The target is a cystatin from snakes of the group Colubroidea: IPGGLSPRDVTDPDVQEAAAFAVEKYNAGSKNDYYFKERRVVEAQSQVVSGVKYYLMMELLKTTCKKTVGRPKGYQEIQNCNLPPENQQEEITCRFEVWSRPWLPSTSLTK

The starting binder is a nanobody, numbered sequentially along its chain: EVQLVESGGGVVQPGGSLRLSCVASRISLSGFKTAWYRQTPGNQRDWLATITILGRTYYADSVKGRFTVSRDNAKNTVYLQMNSLRPEDTALYYCRDDFYEYWGQGTLVTVSS

All structures and binding effects here are computed estimates that only experiments could confirm.

Q: Binder Ser28 in CDR1 grazes target Arg71, Pro72 and Glu77, while Thr52 in CDR2 packs against and hydrogen-bonds to target Glu17. What do Ser28→His and Thr52→Tyr do together?

A: The pair is predicted to be advantageous and becomes the best design so far. His28 rests against Arg71 and Glu77. Tyr52 gives up the bond to Glu17 but still packs there, and reaches target Pro102 and Ser100, hydrogen-bonding to the latter. The larger rings probably span gaps, though neither change can be credited alone.

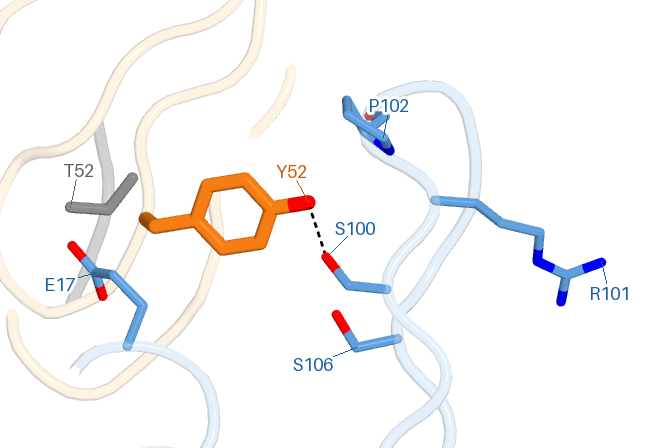
Thr52→Tyr near target Glu17, Ser100 and Pro102, with the old side chain gray, the new one orange and target residues blue. Throughout, dashed lines are the polar contacts of just the one model drawn; the text counts only contacts that most of the models share.

Q: Binder Gly31 brushes target Glu24, Gly74 and Tyr75. Binder Arg56 lies against target Pro13 and Glu17 and forms a salt bridge with Asp14. How do Gly31→Arg and Arg56→Gly fare?

A: This variant is predicted to be damaging and is dropped. Arg31 finds no steady partner, and Gly56 keeps only a backbone hydrogen bond to Glu17. Losing a positive charge beside an acidic patch is a plausible cause, although either change could contribute.

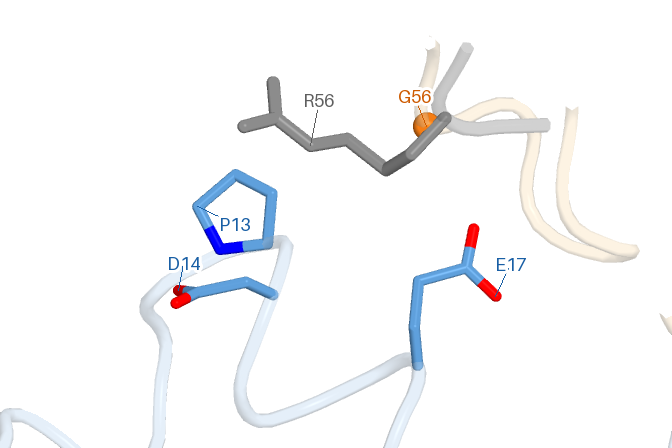
Arg56→Gly beside target Pro13, Asp14 and Glu17.

Q: What about His28→Lys with Ile53→Thr? His28 leans on target Arg71 and Glu77, and Ile53 covers target Ala20, Phe21 and Glu24.

A: Together they are predicted to be damaging, so neither is kept. Lys28 forms a salt bridge with Glu77. Thr53 retains its backbone bond to target Glu17 but loses the packing along the helix. The new charge pair may not repay the loss of that largely nonpolar contact.

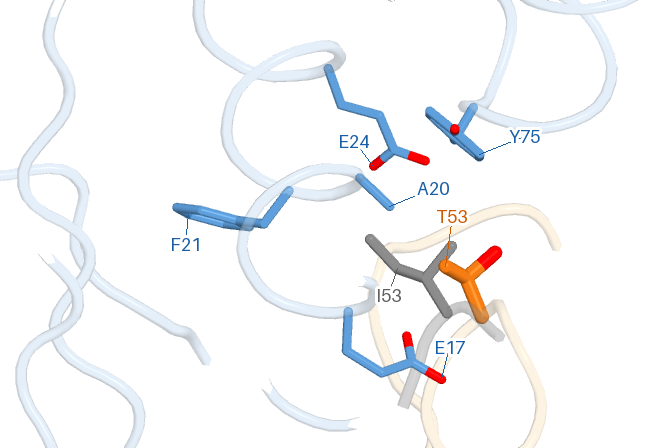
Ile53→Thr facing target Glu17, Ala20, Phe21 and Glu24.

Q: At the base of CDR3, binder Arg96 makes only glancing contact with target Pro105. What follows from Arg96→Lys?

A: The change is predicted to be tolerated, with no clear gain, and Arg96 stays. Lys96 has no steady target contact. There was apparently little to lose, and lysine preserves a long, positively charged side chain.

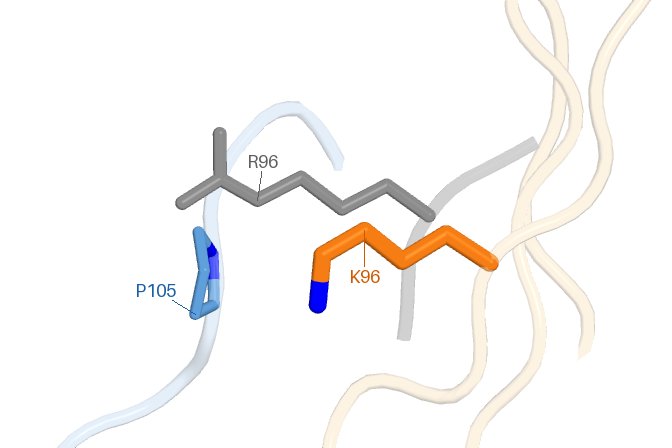
Arg96→Lys near target Pro105.

Q: Also in CDR3, binder Asp98 packs against target Pro105. What is the effect of Asp98→Leu?

A: Leucine is predicted to be strongly advantageous, giving a new best design so far. It packs against both Leu104 and Pro105 of the target, and neighboring binder Phe99 gains contact with target Phe21 and Glu24. A carboxylate is costly to shield from water beside nonpolar residues, so a hydrophobic side chain probably suits this loop much better.

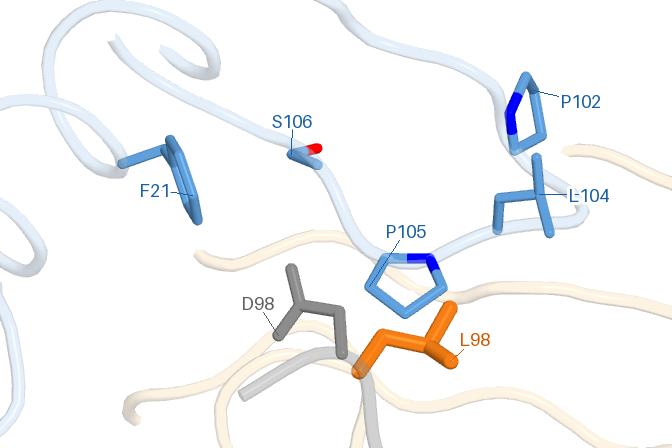
Asp98→Leu among target Phe21, Leu104, Pro105 and Ser106.

Q: Binder Lys33 hydrogen-bonds to target Ser106 and the backbone of Arg101 and Leu104. Binder Tyr52 touches target Glu17 and Pro102 and bonds to Ser100. What happens with Lys33→His and Tyr52→Thr?

A: The combination is predicted to be severely damaging and is discarded. His33 merely packs on Glu17, and Thr52 packs and bonds there too, so both positions let go of the target's 100–106 segment. Binder Gly55 and Arg56 also lose backbone bonds to Glu17. The shorter side chains likely cannot hold helix and loop at once, but their shares of the harm are unclear.

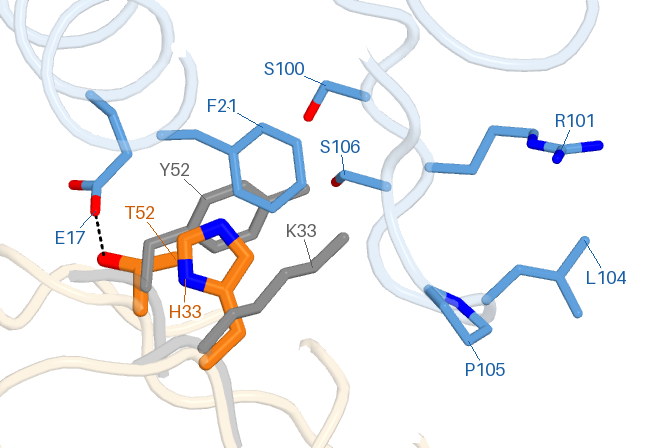
Lys33→His and Tyr52→Thr with target Glu17, Ser100, Arg101, Leu104 and Ser106.

Q: In CDR2, binder Tyr58 hydrogen-bonds to target Asp14 and sits against Pro102. What does Tyr58→His do?

A: Histidine is predicted to be tolerated, but is not adopted. It keeps the Pro102 contact and loses the bond to Asp14. That bond seems dispensable, at least while a ring still meets the proline.

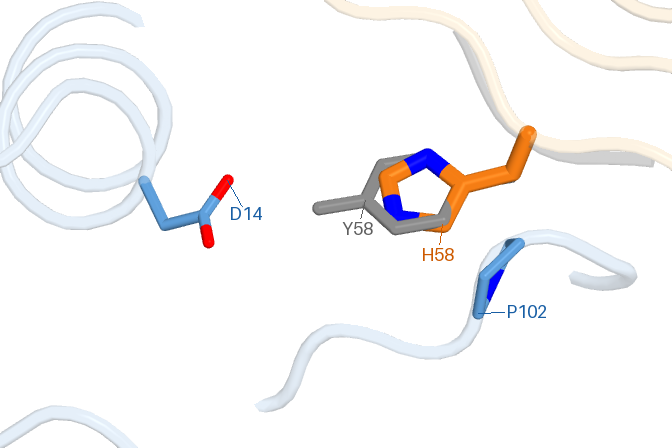
Tyr58→His beside target Asp14 and Pro102.

Q: How does Tyr52→Ile fare by itself, given the tyrosine's contacts with target Glu17, Ser100 and Pro102?

A: It is predicted to be damaging, and tyrosine remains. Ile52 touches only Glu17. The backbone bonds from binder Gly55 and Arg56 to Glu17 disappear, as does the bond from binder Trp47 to the Pro102 backbone. Hydrophobicity alone seems insufficient where tyrosine offers both reach and a hydroxyl.

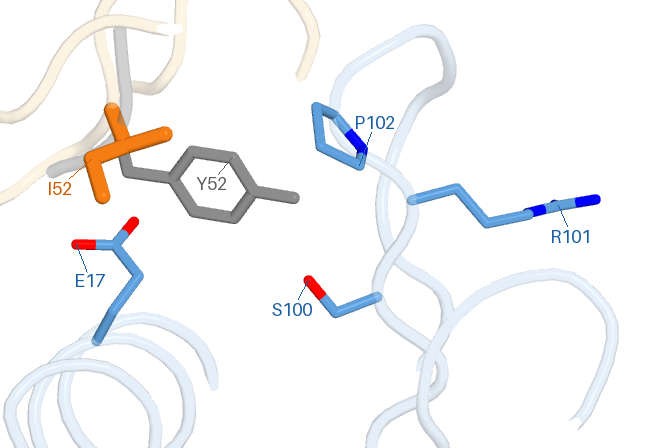
Tyr52→Ile near target Glu17, Ser100 and Pro102.

Q: Binder Gly31 skims target Glu24, Gly74 and Tyr75, and binder Gly55 bonds through its backbone to target Glu17. What comes of Gly31→Tyr with Gly55→Leu?

A: Both together are predicted to be tolerated, leaving the best design so far unchanged. Tyr31 packs on target Gly74 and Glu77 and hydrogen-bonds to Glu77, while Leu55 keeps the backbone bond. However, binder Phe32 and Ile53 come away from Glu24, and Ile53 from Tyr75. Gains and losses may simply cancel.

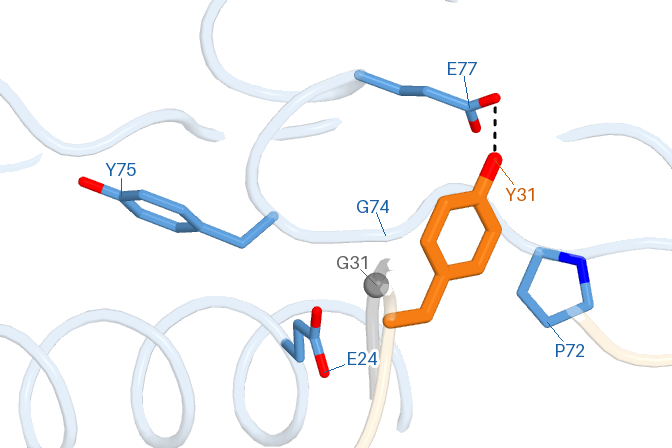
Gly31→Tyr near target Glu24, Gly74, Tyr75 and Glu77.

Q: Binder Thr50 in CDR2 packs on target Pro102 and hydrogen-bonds to its backbone. What is the result of Thr50→Ile?

A: A strongly damaging effect is predicted, so Thr50 stays. Ile50 still touches Pro102 but has no hydroxyl to bond with it. Binder Lys33 also loses its bonds to target Arg101, Leu104 and Ser106. The small polar threonine probably supports a wider network that a bulkier, nonpolar group disrupts.

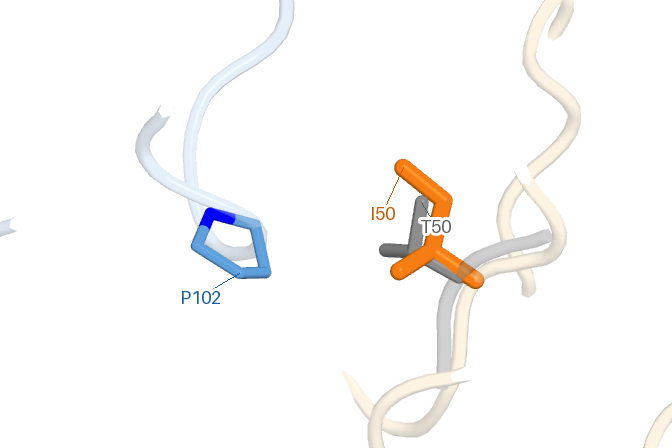
Thr50→Ile against target Pro102.

Q: What of Gly31→Val with Lys33→Tyr? Gly31 lightly touches target Glu24, Gly74 and Tyr75, and Lys33 bonds to target Arg101, Leu104 and Ser106.

A: This variant is predicted to be advantageous and takes over as the best design so far. Val31 has no steady target contact. Tyr33 packs against target Phe21 and Ser106 and hydrogen-bonds to the serine's side chain and backbone. Binder Phe99 gains a backbone bond to target Lys25, though Tyr52 slips off Pro102 and Phe32 off Glu24. A ring that both packs and bonds could explain the gain, but an indirect contribution from valine cannot be excluded.

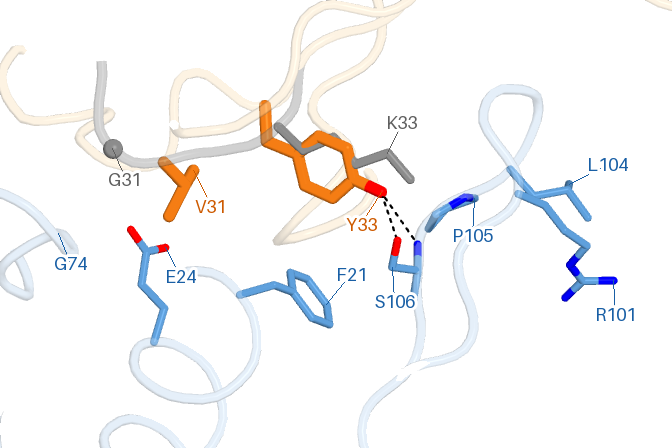
Lys33→Tyr and Gly31→Val with target Phe21, Glu24, Gly74, Leu104 and Ser106.

Q: Binder His28 now rests on target Arg71, and Tyr52 packs on target Glu17 and bonds to Ser100. What if His28→Ser and Tyr52→Thr restore the starting residues?

A: The reversal is predicted to be very damaging and is set aside. Ser28 only grazes target Gly70, Arg71 and Pro72. Thr52 bonds to Glu17 instead of Ser100, and binder Trp47 loses its hold on target Pro102. The result fits a need for tyrosine at 52, although position 28 may share the blame.

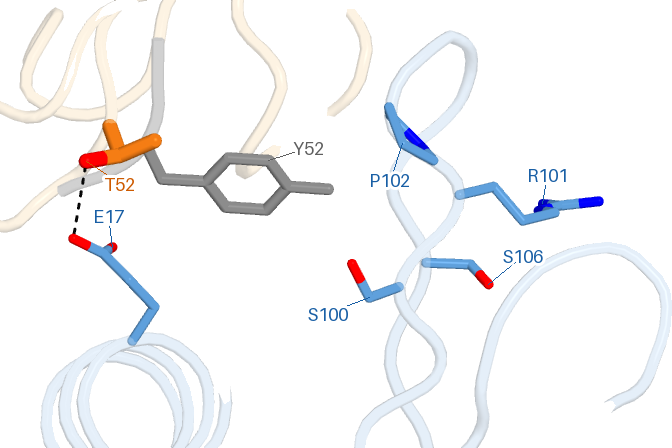
Tyr52→Thr near target Glu17, Ser100 and Pro102.

Q: Binder Arg26 in CDR1 has no steady contact with the target. What does Arg26→Leu bring?

A: The prediction is that it is tolerated, with no benefit, and Arg26 is retained. Leu26 makes no lasting contact either, so this position probably lies outside the working interface.

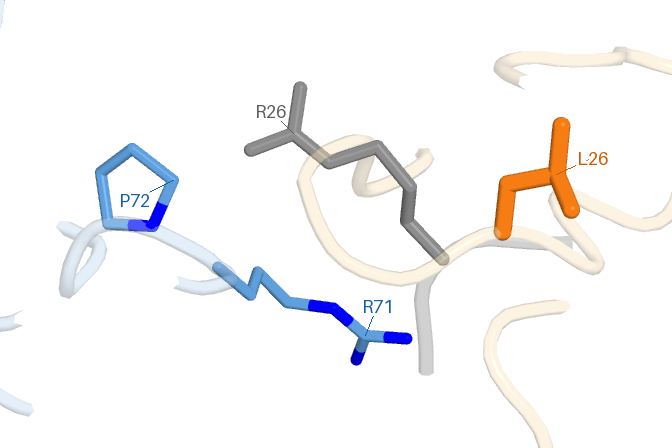
Arg26→Leu with target Arg71 and Pro72.

Q: And Tyr52→Val, replacing the ring that lies on target Glu17 and bonds to Ser100?

A: Valine is predicted to be highly damaging and is not carried forward. It packs on Glu17 but misses Ser100. Binder Tyr33 loses its bond to the target Ser106 backbone, and Gly55 its bond to Glu17. Like threonine and isoleucine, valine is short and branched near the backbone, and seems unable to bridge the target's helix and strand.

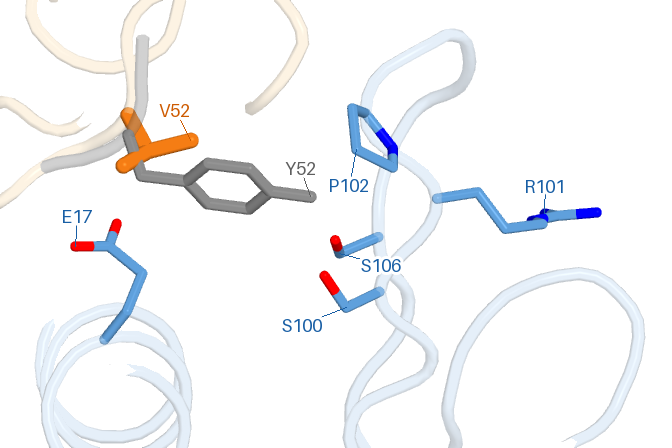
Tyr52→Val near target Glu17, Ser100 and Ser106.

Q: Binder Phe32 in CDR1 currently makes no steady target contact. How does Phe32→Ile turn out?

A: Isoleucine is predicted to be advantageous, and this becomes the best design so far. Ile32 has no steady target contact either, and binder His28 loses its packing on target Arg71. The contacts do not explain the gain, though an effect on the shape of CDR1 is possible.

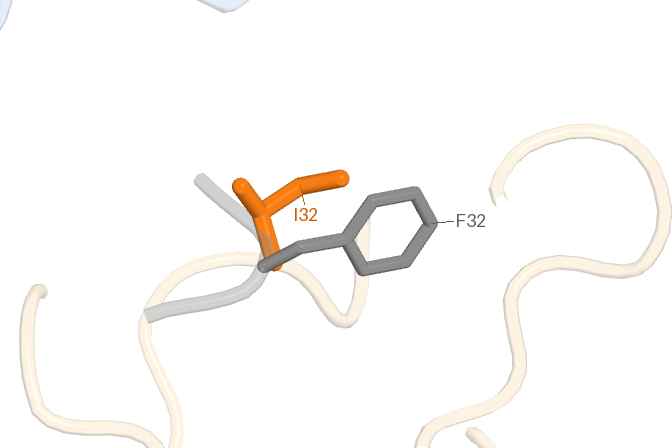
Phe32→Ile, with no target residue close enough to be drawn.

Q: Binder Arg96 now packs against target Pro105. What does Arg96→Val do?

A: The change is predicted to be damaging, so arginine is kept. Val96 makes no steady target contact. Binder Ile27 and Phe99 lose backbone bonds to target Arg71 and Lys25, respectively, though His28 regains Arg71. Since lysine was tolerated earlier without holding Pro105, length or positive charge may matter more than that contact.

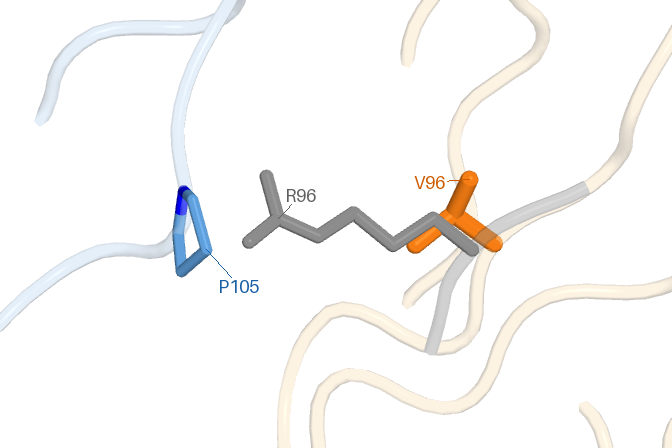
Arg96→Val near target Pro105.

The best design overall carries Ser28→His, Gly31→Val, Phe32→Ile, Lys33→Tyr, Thr52→Tyr and Asp98→Leu. It is predicted to be far better than the start, with a confidently modelled interface. Its sequence is: EVQLVESGGGVVQPGGSLRLSCVASRIHLSVIYTAWYRQTPGNQRDWLATIYILGRTYYADSVKGRFTVSRDNAKNTVYLQMNSLRPEDTALYYCRDLFYEYWGQGTLVTVSS

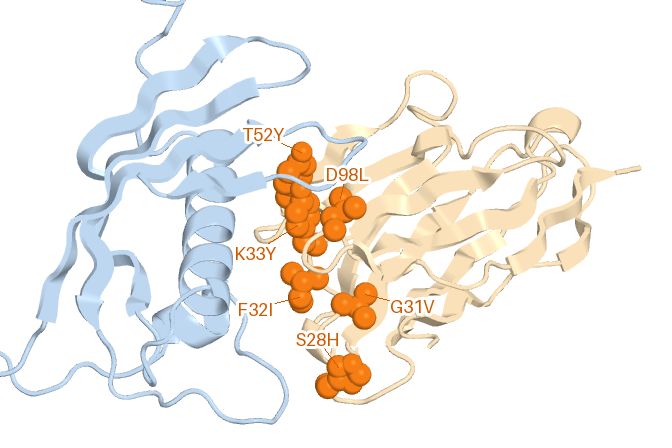
The whole final complex, with the target pale blue, the binder pale orange and the side chains that differ from the start as orange spheres.

Q: What does this target want from a binder?

A: The predictions favor a binder that holds both the helix around target Glu17 and Phe21 and the segment from Ser100 to Ser106. Tyrosine at binder position 52 links them, and Tyr33 appears to do likewise, though it was never tested alone. Position 98 favors nonpolar leucine against target Leu104 and Pro105, and position 50 a small hydroxyl-bearing residue for the Pro102 backbone.

Along the helix, the models retain nonpolar Ile53, Leu54 and Phe99, CDR2 backbone bonds to target Glu17, and positive Arg56 beside target Asp14. Binder framework residues Tyr37 and Trp47 hold target Trp103. Position 96 seems to prefer a long, basic side chain, and position 32 favors isoleucine over phenylalanine for unclear reasons, while 26 and 58 show some latitude.

The predictions argue against short branched residues at 52, isoleucine at 50, aspartate at 98 and valine at 96 and, less certainly, against shrinking 53 or 56.